Nanobody variants against a Bacillota HIRAN domain-containing protein

Target, a HIRAN domain-containing protein (possibly one domain of it): MEEKRYFAIVCLNSYFGAKILKPGMNLVLKKEPENEFDAEAIGVYLEPVGKVGYVANSIHTVPRGCCSAGRLYDHFNEQAYGVVRFVLENTAIAEFWEEKPPKSYGQEQELLIIVKSNI

Starting nanobody (VHH): EVQLVESGGGLVQPGGSLRLSCAASGFSIGSGVSIGWVRRAPGKGEELVARIIPLYDATYYADSVKGRFTISADISKNTAYLQMNSLRVEDTAVYYCARWVWSPDTNEDTSIWGQGTLVTVSS

Predicted complex (target, then binder):
Amino acid sequence: MEEKRYFAIVCLNSYFGAKILKPGMNLVLKKEPENEFDAEAIGVYLEPVGKVGYVANSIHTVPRGCCSAGRLYDHFNEQAYGVVRFVLENTAIAEFWEEKPPKSYGQEQELLIIVKSNI
Amino acid sequence: EVQLVESGGGLVQPGGSLRLSCAASGFSIGSGVSIGWVRRAPGKGEELVARIIPLYDATYYADSVKGRFTISADISKNTAYLQMNSLRVEDTAVYYCARWVWSPDTNEDTSIWGQGTLVTVSS
Repeated sequence: MEEKRYFAIVCLNSYFGAKILKPGMNLVLKKEPENEFDAEAIGVYLEPVGKVGYVANSIHTVPRGCCSAGRLYDHFNEQAYGVVRFVLENTAIAEFWEEKPPKSYGQEQELLIIVKSNI
Repeated sequence: EVQLVESGGGLVQPGGSLRLSCAASGFSIGSGVSIGWVRRAPGKGEELVARIIPLYDATYYADSVKGRFTISADISKNTAYLQMNSLRVEDTAVYYCARWVWSPDTNEDTSIWGQGTLVTVSS
């Protein structure tokens, strides 16, 4: 029985801000072992934009019920995934996936709405 | 073929304004890609000046230009713009329009660059 893991996305304002993220979006997680500020840094990416933030890794700032980057680090080798669940003013909460998640329901529903509207 | 064509550079006095344009062809700037400007000044490396993701109207600015420069896009004209106000001598550079596409498979931003346009800020 798998228990879901969540993580917070921080540093959004150093990139494009929280407005770029919407619930249901698929994210890619990549390790940055050469990061000068944090050897456990995990970058958060949105295709095709690129890096949009980092997984939170401060013991004082990681929300209750979320995993820090350090706790996720040993659950994947080079690449893991996330699904956006909640978007806040300066952060977002995503569900951690070790393997590529299925298509976003929001993207499929939006596509279906467009197709129906054009018939 | 993907192309970016910059325009709008020139000579201007400190405190003046210029508007750069970047006309894109071979792709839609509304496709979720990011587009923006990188500048090269004499004796300095490349500096990312500003980026926009037109689909989301999401922007990024370097600290050195915040409050003075505004990036925008018109998806219907497939063109991005950089409004440069309150120009300073240190803004003198060749400004290159660029488009970035990130792929999880390559873990790299793939970039396409225009020819560059010279901006000179001098009395």

The site has two adjoining patches. On one, the binder's CDR2 sets Arg51, Ile53 and Ala58 against target Phe16, Tyr56 against target Ile20 and Met25, and Asp57 against target Lys19. On the other, Trp102, Pro104 and Asn107 of CDR3 cover target Val28, Lys30 and much of the stretch from Tyr45 to Gly50.

Numbering is sequential along each chain, with no antibody scheme applied. All structures here are computed, and every statement about binding is a prediction from scoring a modeled interface. Each variant is built on the best design so far, the incumbent, and compared with it.

1. With phenylalanine in place of Ile53, predicted binding is far weaker. The isoleucine rests against target Phe16 and Val49, whereas the variant cannot be placed reliably on the target. Both side chains are hydrophobic, so the likely trouble is the size and shape of the ring.

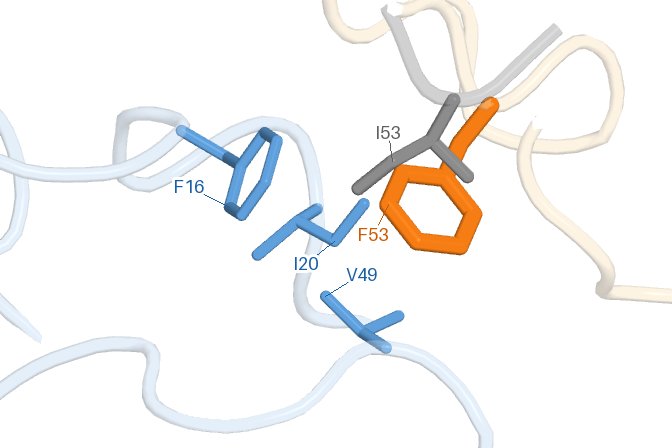
Phenylalanine (orange) in place of Ile53 (gray), with target Phe16, Ile20 and Val49 in blue. In every panel, a dashed line is a polar contact in that particular model; a bond that most other predictions lack is treated as absent in the text.

2. Tyrosine in place of Arg51 and aspartate in place of Trp102 make a much poorer predicted binder. Arg51 lies on target Phe16, while Trp102 spans target Val28, Lys30, Tyr45, Leu46, Glu47 and Gly50 and shares a backbone hydrogen bond with Pro48. No dependable complex emerges. A small, charged aspartate could hardly cover that surface, though either substitution may be responsible.

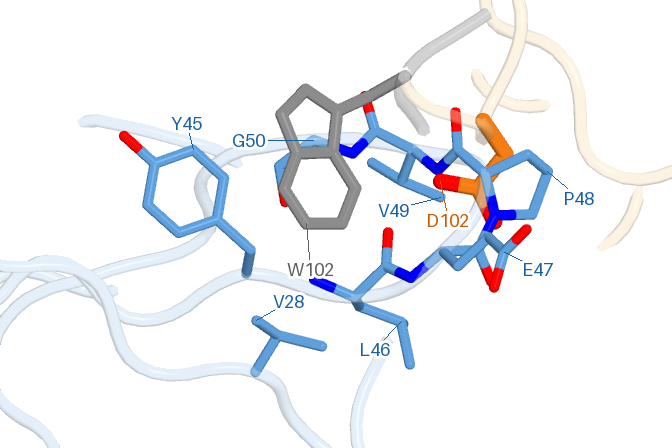
Aspartate in place of Trp102, overlaid on the incumbent's pose, with target Val28 and Tyr45 through Gly50.

3. Glycine in place of Arg51, with glutamate in place of Asp57, is far inferior by the score. Glycine removes a side chain that meets target Phe16, and glutamate lengthens a residue that has a backbone hydrogen bond to target Lys19. The variant's placement is uncertain, and the two effects cannot be separated.

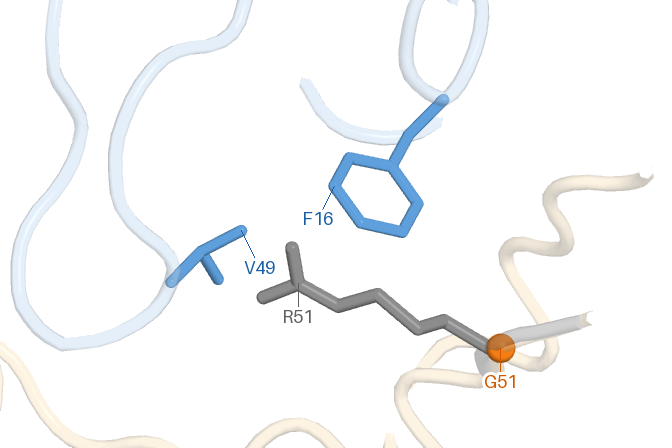
Glycine in place of Arg51, overlaid on the incumbent's pose, with target Phe16 and Val49.

4. Methionine in place of Ile53 and phenylalanine in place of Pro104 leave predicted binding much weaker. The compact proline sits against target Val28 and Glu47. No convincing arrangement is found for the variant, perhaps because both new side chains need room that the old ones do not.

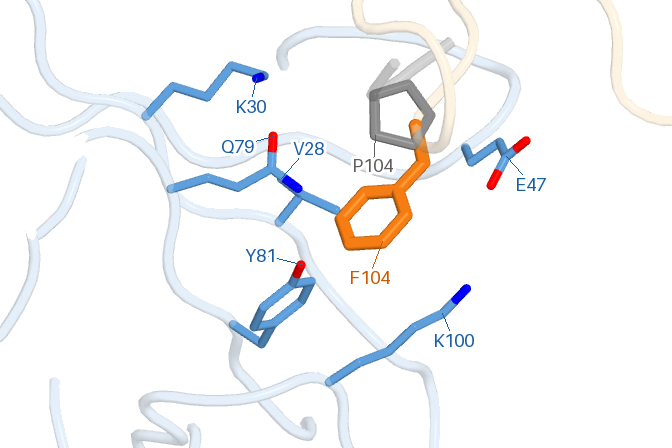
Phenylalanine in place of Pro104, overlaid on the incumbent's pose, near target Val28, Lys30 and Glu47.

5. Threonine in place of Pro104 gives a better predicted binder, which becomes the incumbent. Threonine keeps the contact with target Val28 and forms a hydrogen bond to target Glu47, which proline only touches. A small residue able to donate hydrogen bonds plausibly suits this acidic neighbor.

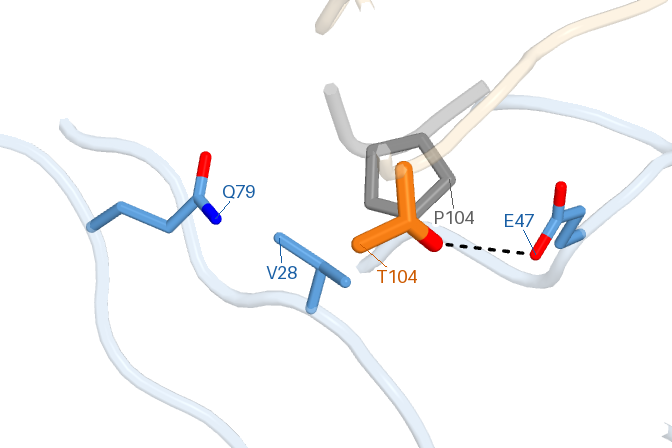
Threonine in place of Pro104, with the earlier binder overlaid on the new pose, beside target Val28, Glu47 and Gln79.

6. Histidine in place of Ser31 and serine in place of Gly32 yield a variant far inferior by the score. In the incumbent's CDR1, Ser31 has no consistent partner and Gly32 only grazes target Pro48 and Val49. Such sparse contacts do not explain why the variant lacks a reliable fit.

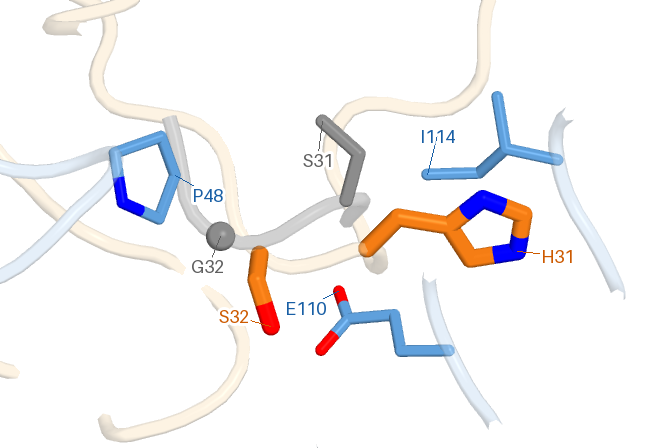
Histidine in place of Ser31 and serine in place of Gly32, with target Pro48, Glu110 and Ile114.

7. With histidine in place of Val33 and tyrosine in place of Trp102, predicted binding is much weaker. Val33 just brushes target Pro48, while Trp102 makes broad contact, and the new complex is too uncertain to read. Tyrosine may be too small to stand in for tryptophan, or polar histidine may sit badly beside the target's proline.

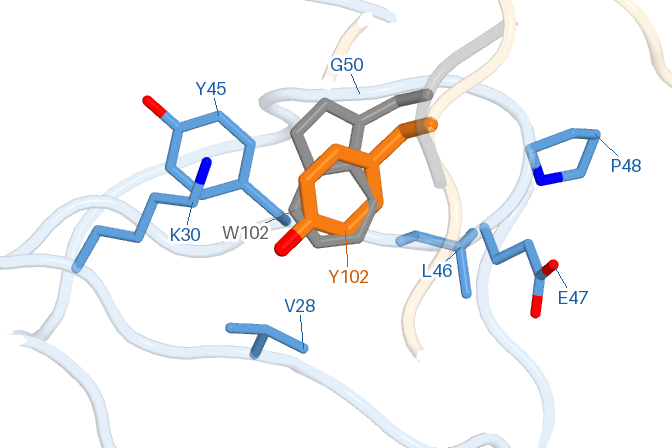
Tyrosine in place of Trp102, among target residues including Val28, Tyr45, Glu47 and Pro48.

8. The variant with histidine in place of Arg51 and tyrosine in place of Thr104 is a far poorer predicted binder. It alters both a contact with target Phe16 and the residue hydrogen-bonded to target Glu47, and it has no clear docking position. Histidine's shorter reach and tyrosine's bulk are both possible causes.

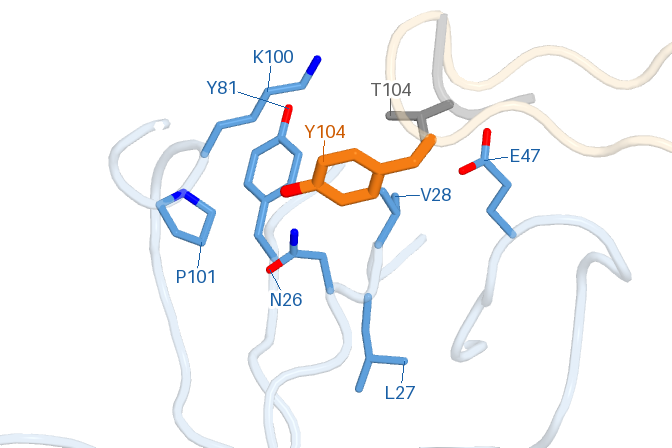
Tyrosine in place of Thr104, near target residues including Val28, Glu47 and Tyr81.

9. Glutamine in place of Phe27, together with aspartate in place of Ser103, is greatly inferior by the score. Phe27 makes no lasting target contact, and Ser103 only skims target Glu47. With no trustworthy model of the complex, repulsion from that glutamate and loss of internal support for CDR1 remain conjectures.

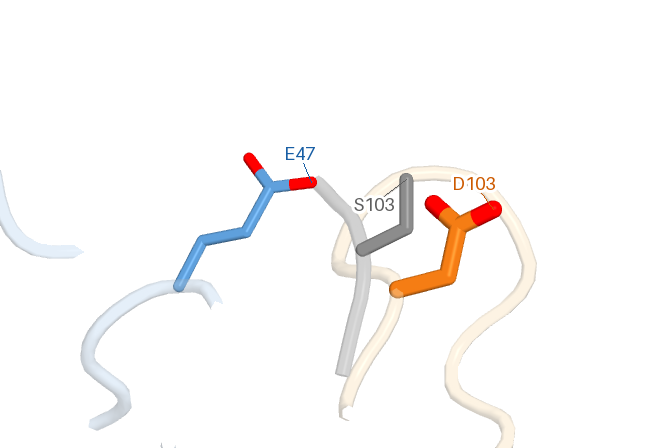
Aspartate in place of Ser103, with target Glu47.

10. Isoleucine in place of Val33 and valine in place of Ile53 make predicted binding far stronger, and both are carried forward. The longer Ile33 now rests properly on target Pro48. The shorter Val53 keeps target Phe16 and Val49 and adds Ile20. Nearby, binder Tyr56 reaches target Lys22, binder Ala58 meets target Ile20, and binder Asp57 gains a salt bridge to target Lys19. This suggests that CDR2 settles closer, although neither substitution can be credited alone.

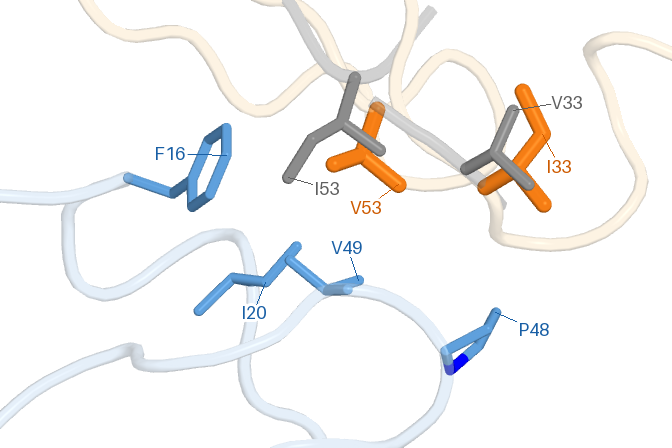
Isoleucine in place of Val33 and valine in place of Ile53, with target Phe16, Ile20, Pro48 and Val49.

11. Glutamine in place of Val53 and asparagine in place of Thr59 produce a much poorer predicted binder. Val53 sits among hydrophobic target Phe16, Ile20 and Val49, while Thr59 has only glancing contact with target Tyr15 and Phe16. The variant finds no secure placement, possibly because burying glutamine's polar amide there is costly.

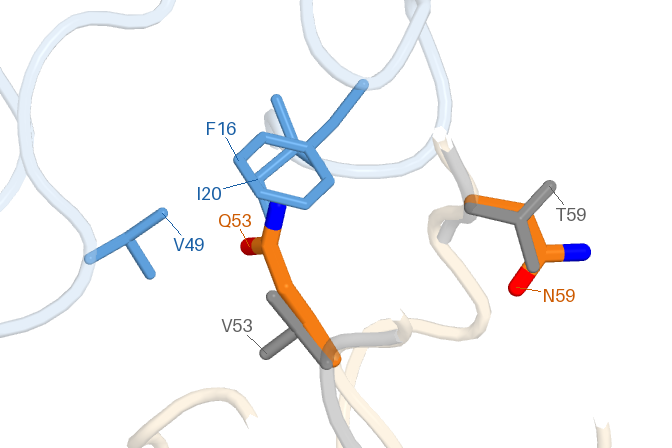
Glutamine in place of Val53 and asparagine in place of Thr59, overlaid on the incumbent's pose, with target Phe16, Ile20 and Val49.

12. With tryptophan in place of Tyr56 and glutamine in place of Thr59, predicted binding is weaker. Tryptophan meets target Ile20, Lys22 and Met25 just as tyrosine does, and glutamine stays at the fringe of target Tyr15 and Phe16. The unchanged partners leave the decline unexplained.

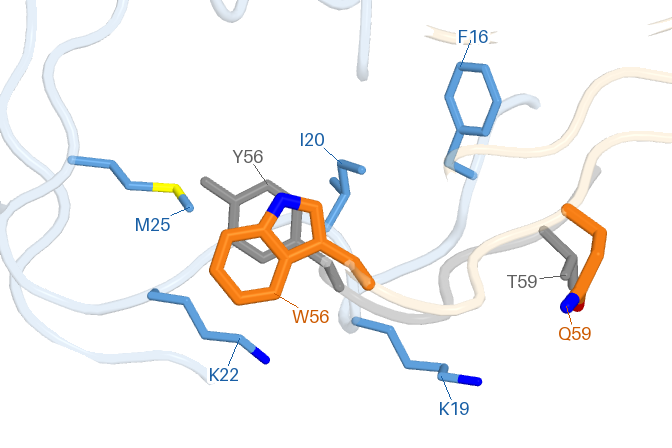
Tryptophan in place of Tyr56 and glutamine in place of Thr59, with target Phe16, Lys19, Ile20, Lys22 and Met25.

13. Lysine in place of Gly32 is far inferior by the score. The lysine hardly reaches target Glu47 and Pro48. Binder Thr104 gains packing and a backbone hydrogen bond with that glutamate, but binder Ile33 loses target Pro48, and binder Val53 loses target Ile20 and Val49. A side chain here seems to disturb the hydrophobic fit, which would also be consistent with variant 6.

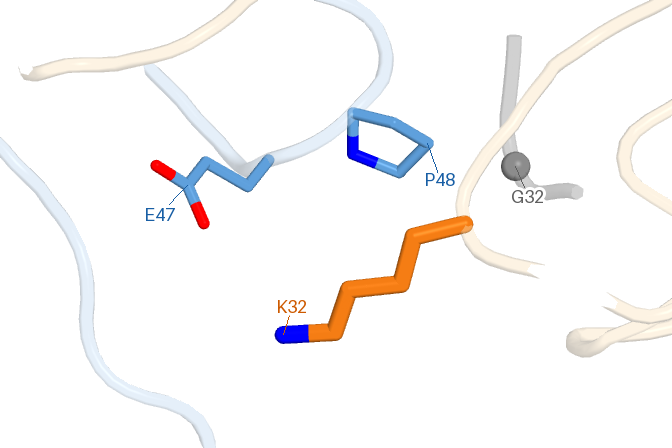
Lysine in place of Gly32, with target Glu47 and Pro48.

14. Alanine in place of both Val53 and Thr104 gives a better predicted binder and a new incumbent. Ala53 retains only target Phe16, while Ala104 keeps target Val28 and adds backbone hydrogen bonds to target Lys30 and Glu47. Binder Tyr56 trades target Lys22 for Leu46 and Val49, and target Phe16 exchanges binder Tyr60 for Ser34. Smaller side chains may let the loops reseat, but their separate contributions are unknown.

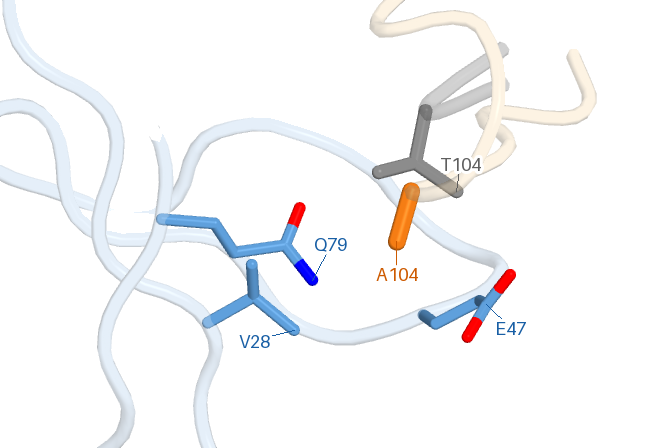
Alanine in place of Thr104, with target Val28, Glu47 and Gln79.

15. Glycine in place of Ser31 and glutamate in place of Asp57 leave predicted binding about the same, so the incumbent stays. Either residue at binder position 31 only brushes target Pro48. Glu57 keeps the backbone hydrogen bond to target Lys19 but loses the packing and salt bridge, suggesting that these matter little unless the glycine compensates.

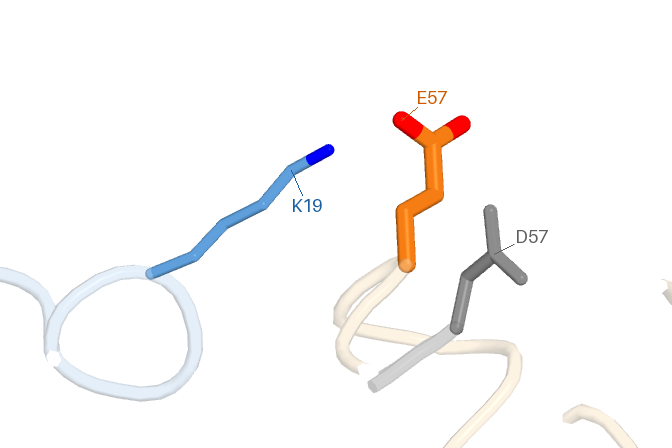
Glutamate in place of Asp57, with target Lys19.

The best design overall is variant 14, with isoleucine in place of Val33 and alanine in place of both Ile53 and Pro104. Its predicted binding is far stronger than the starting nanobody's, and its interface is modeled with confidence.

Final sequence: EVQLVESGGGLVQPGGSLRLSCAASGFSIGSGISIGWVRRAPGKGEELVARIAPLYDATYYADSVKGRFTISADISKNTAYLQMNSLRVEDTAVYYCARWVWSADTNEDTSIWGQGTLVTVSS

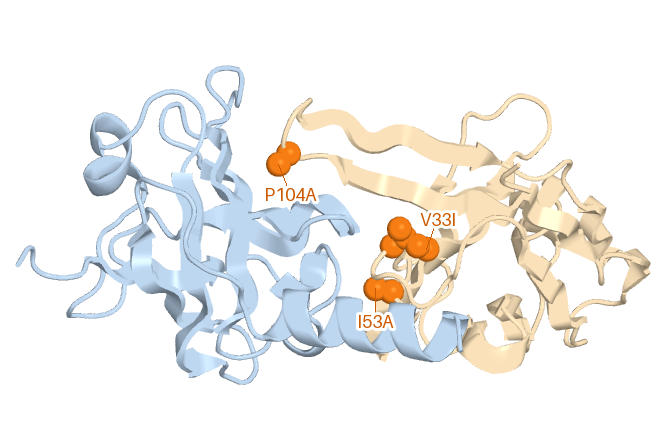
The whole final complex, with the target pale blue, the binder pale orange and side chains that differ from the start as orange spheres.

The predictions favor a binder that fits closely on both patches. Around target Phe16, Ile20 and Val49, they favor a small nonpolar residue at binder position 53, alanine or valine, surrounded by Ser34, Arg51, Tyr56 and Ala58. Either acidic residue at binder position 57 keeps the backbone hydrogen bond to target Lys19. On the second patch, they favor the broad ring of binder Trp102, hydrophobic Ile33 against target Pro48, and alanine or threonine at binder position 104, where hydrogen bonds to target Glu47 can form.

The clearest things to avoid in the binder are phenylalanine at 53 and lysine in place of Gly32, each tested alone. Paired substitutions also argue, less directly, against long or polar side chains at 53, aromatic rings at 104, and replacing Arg51 or Trp102.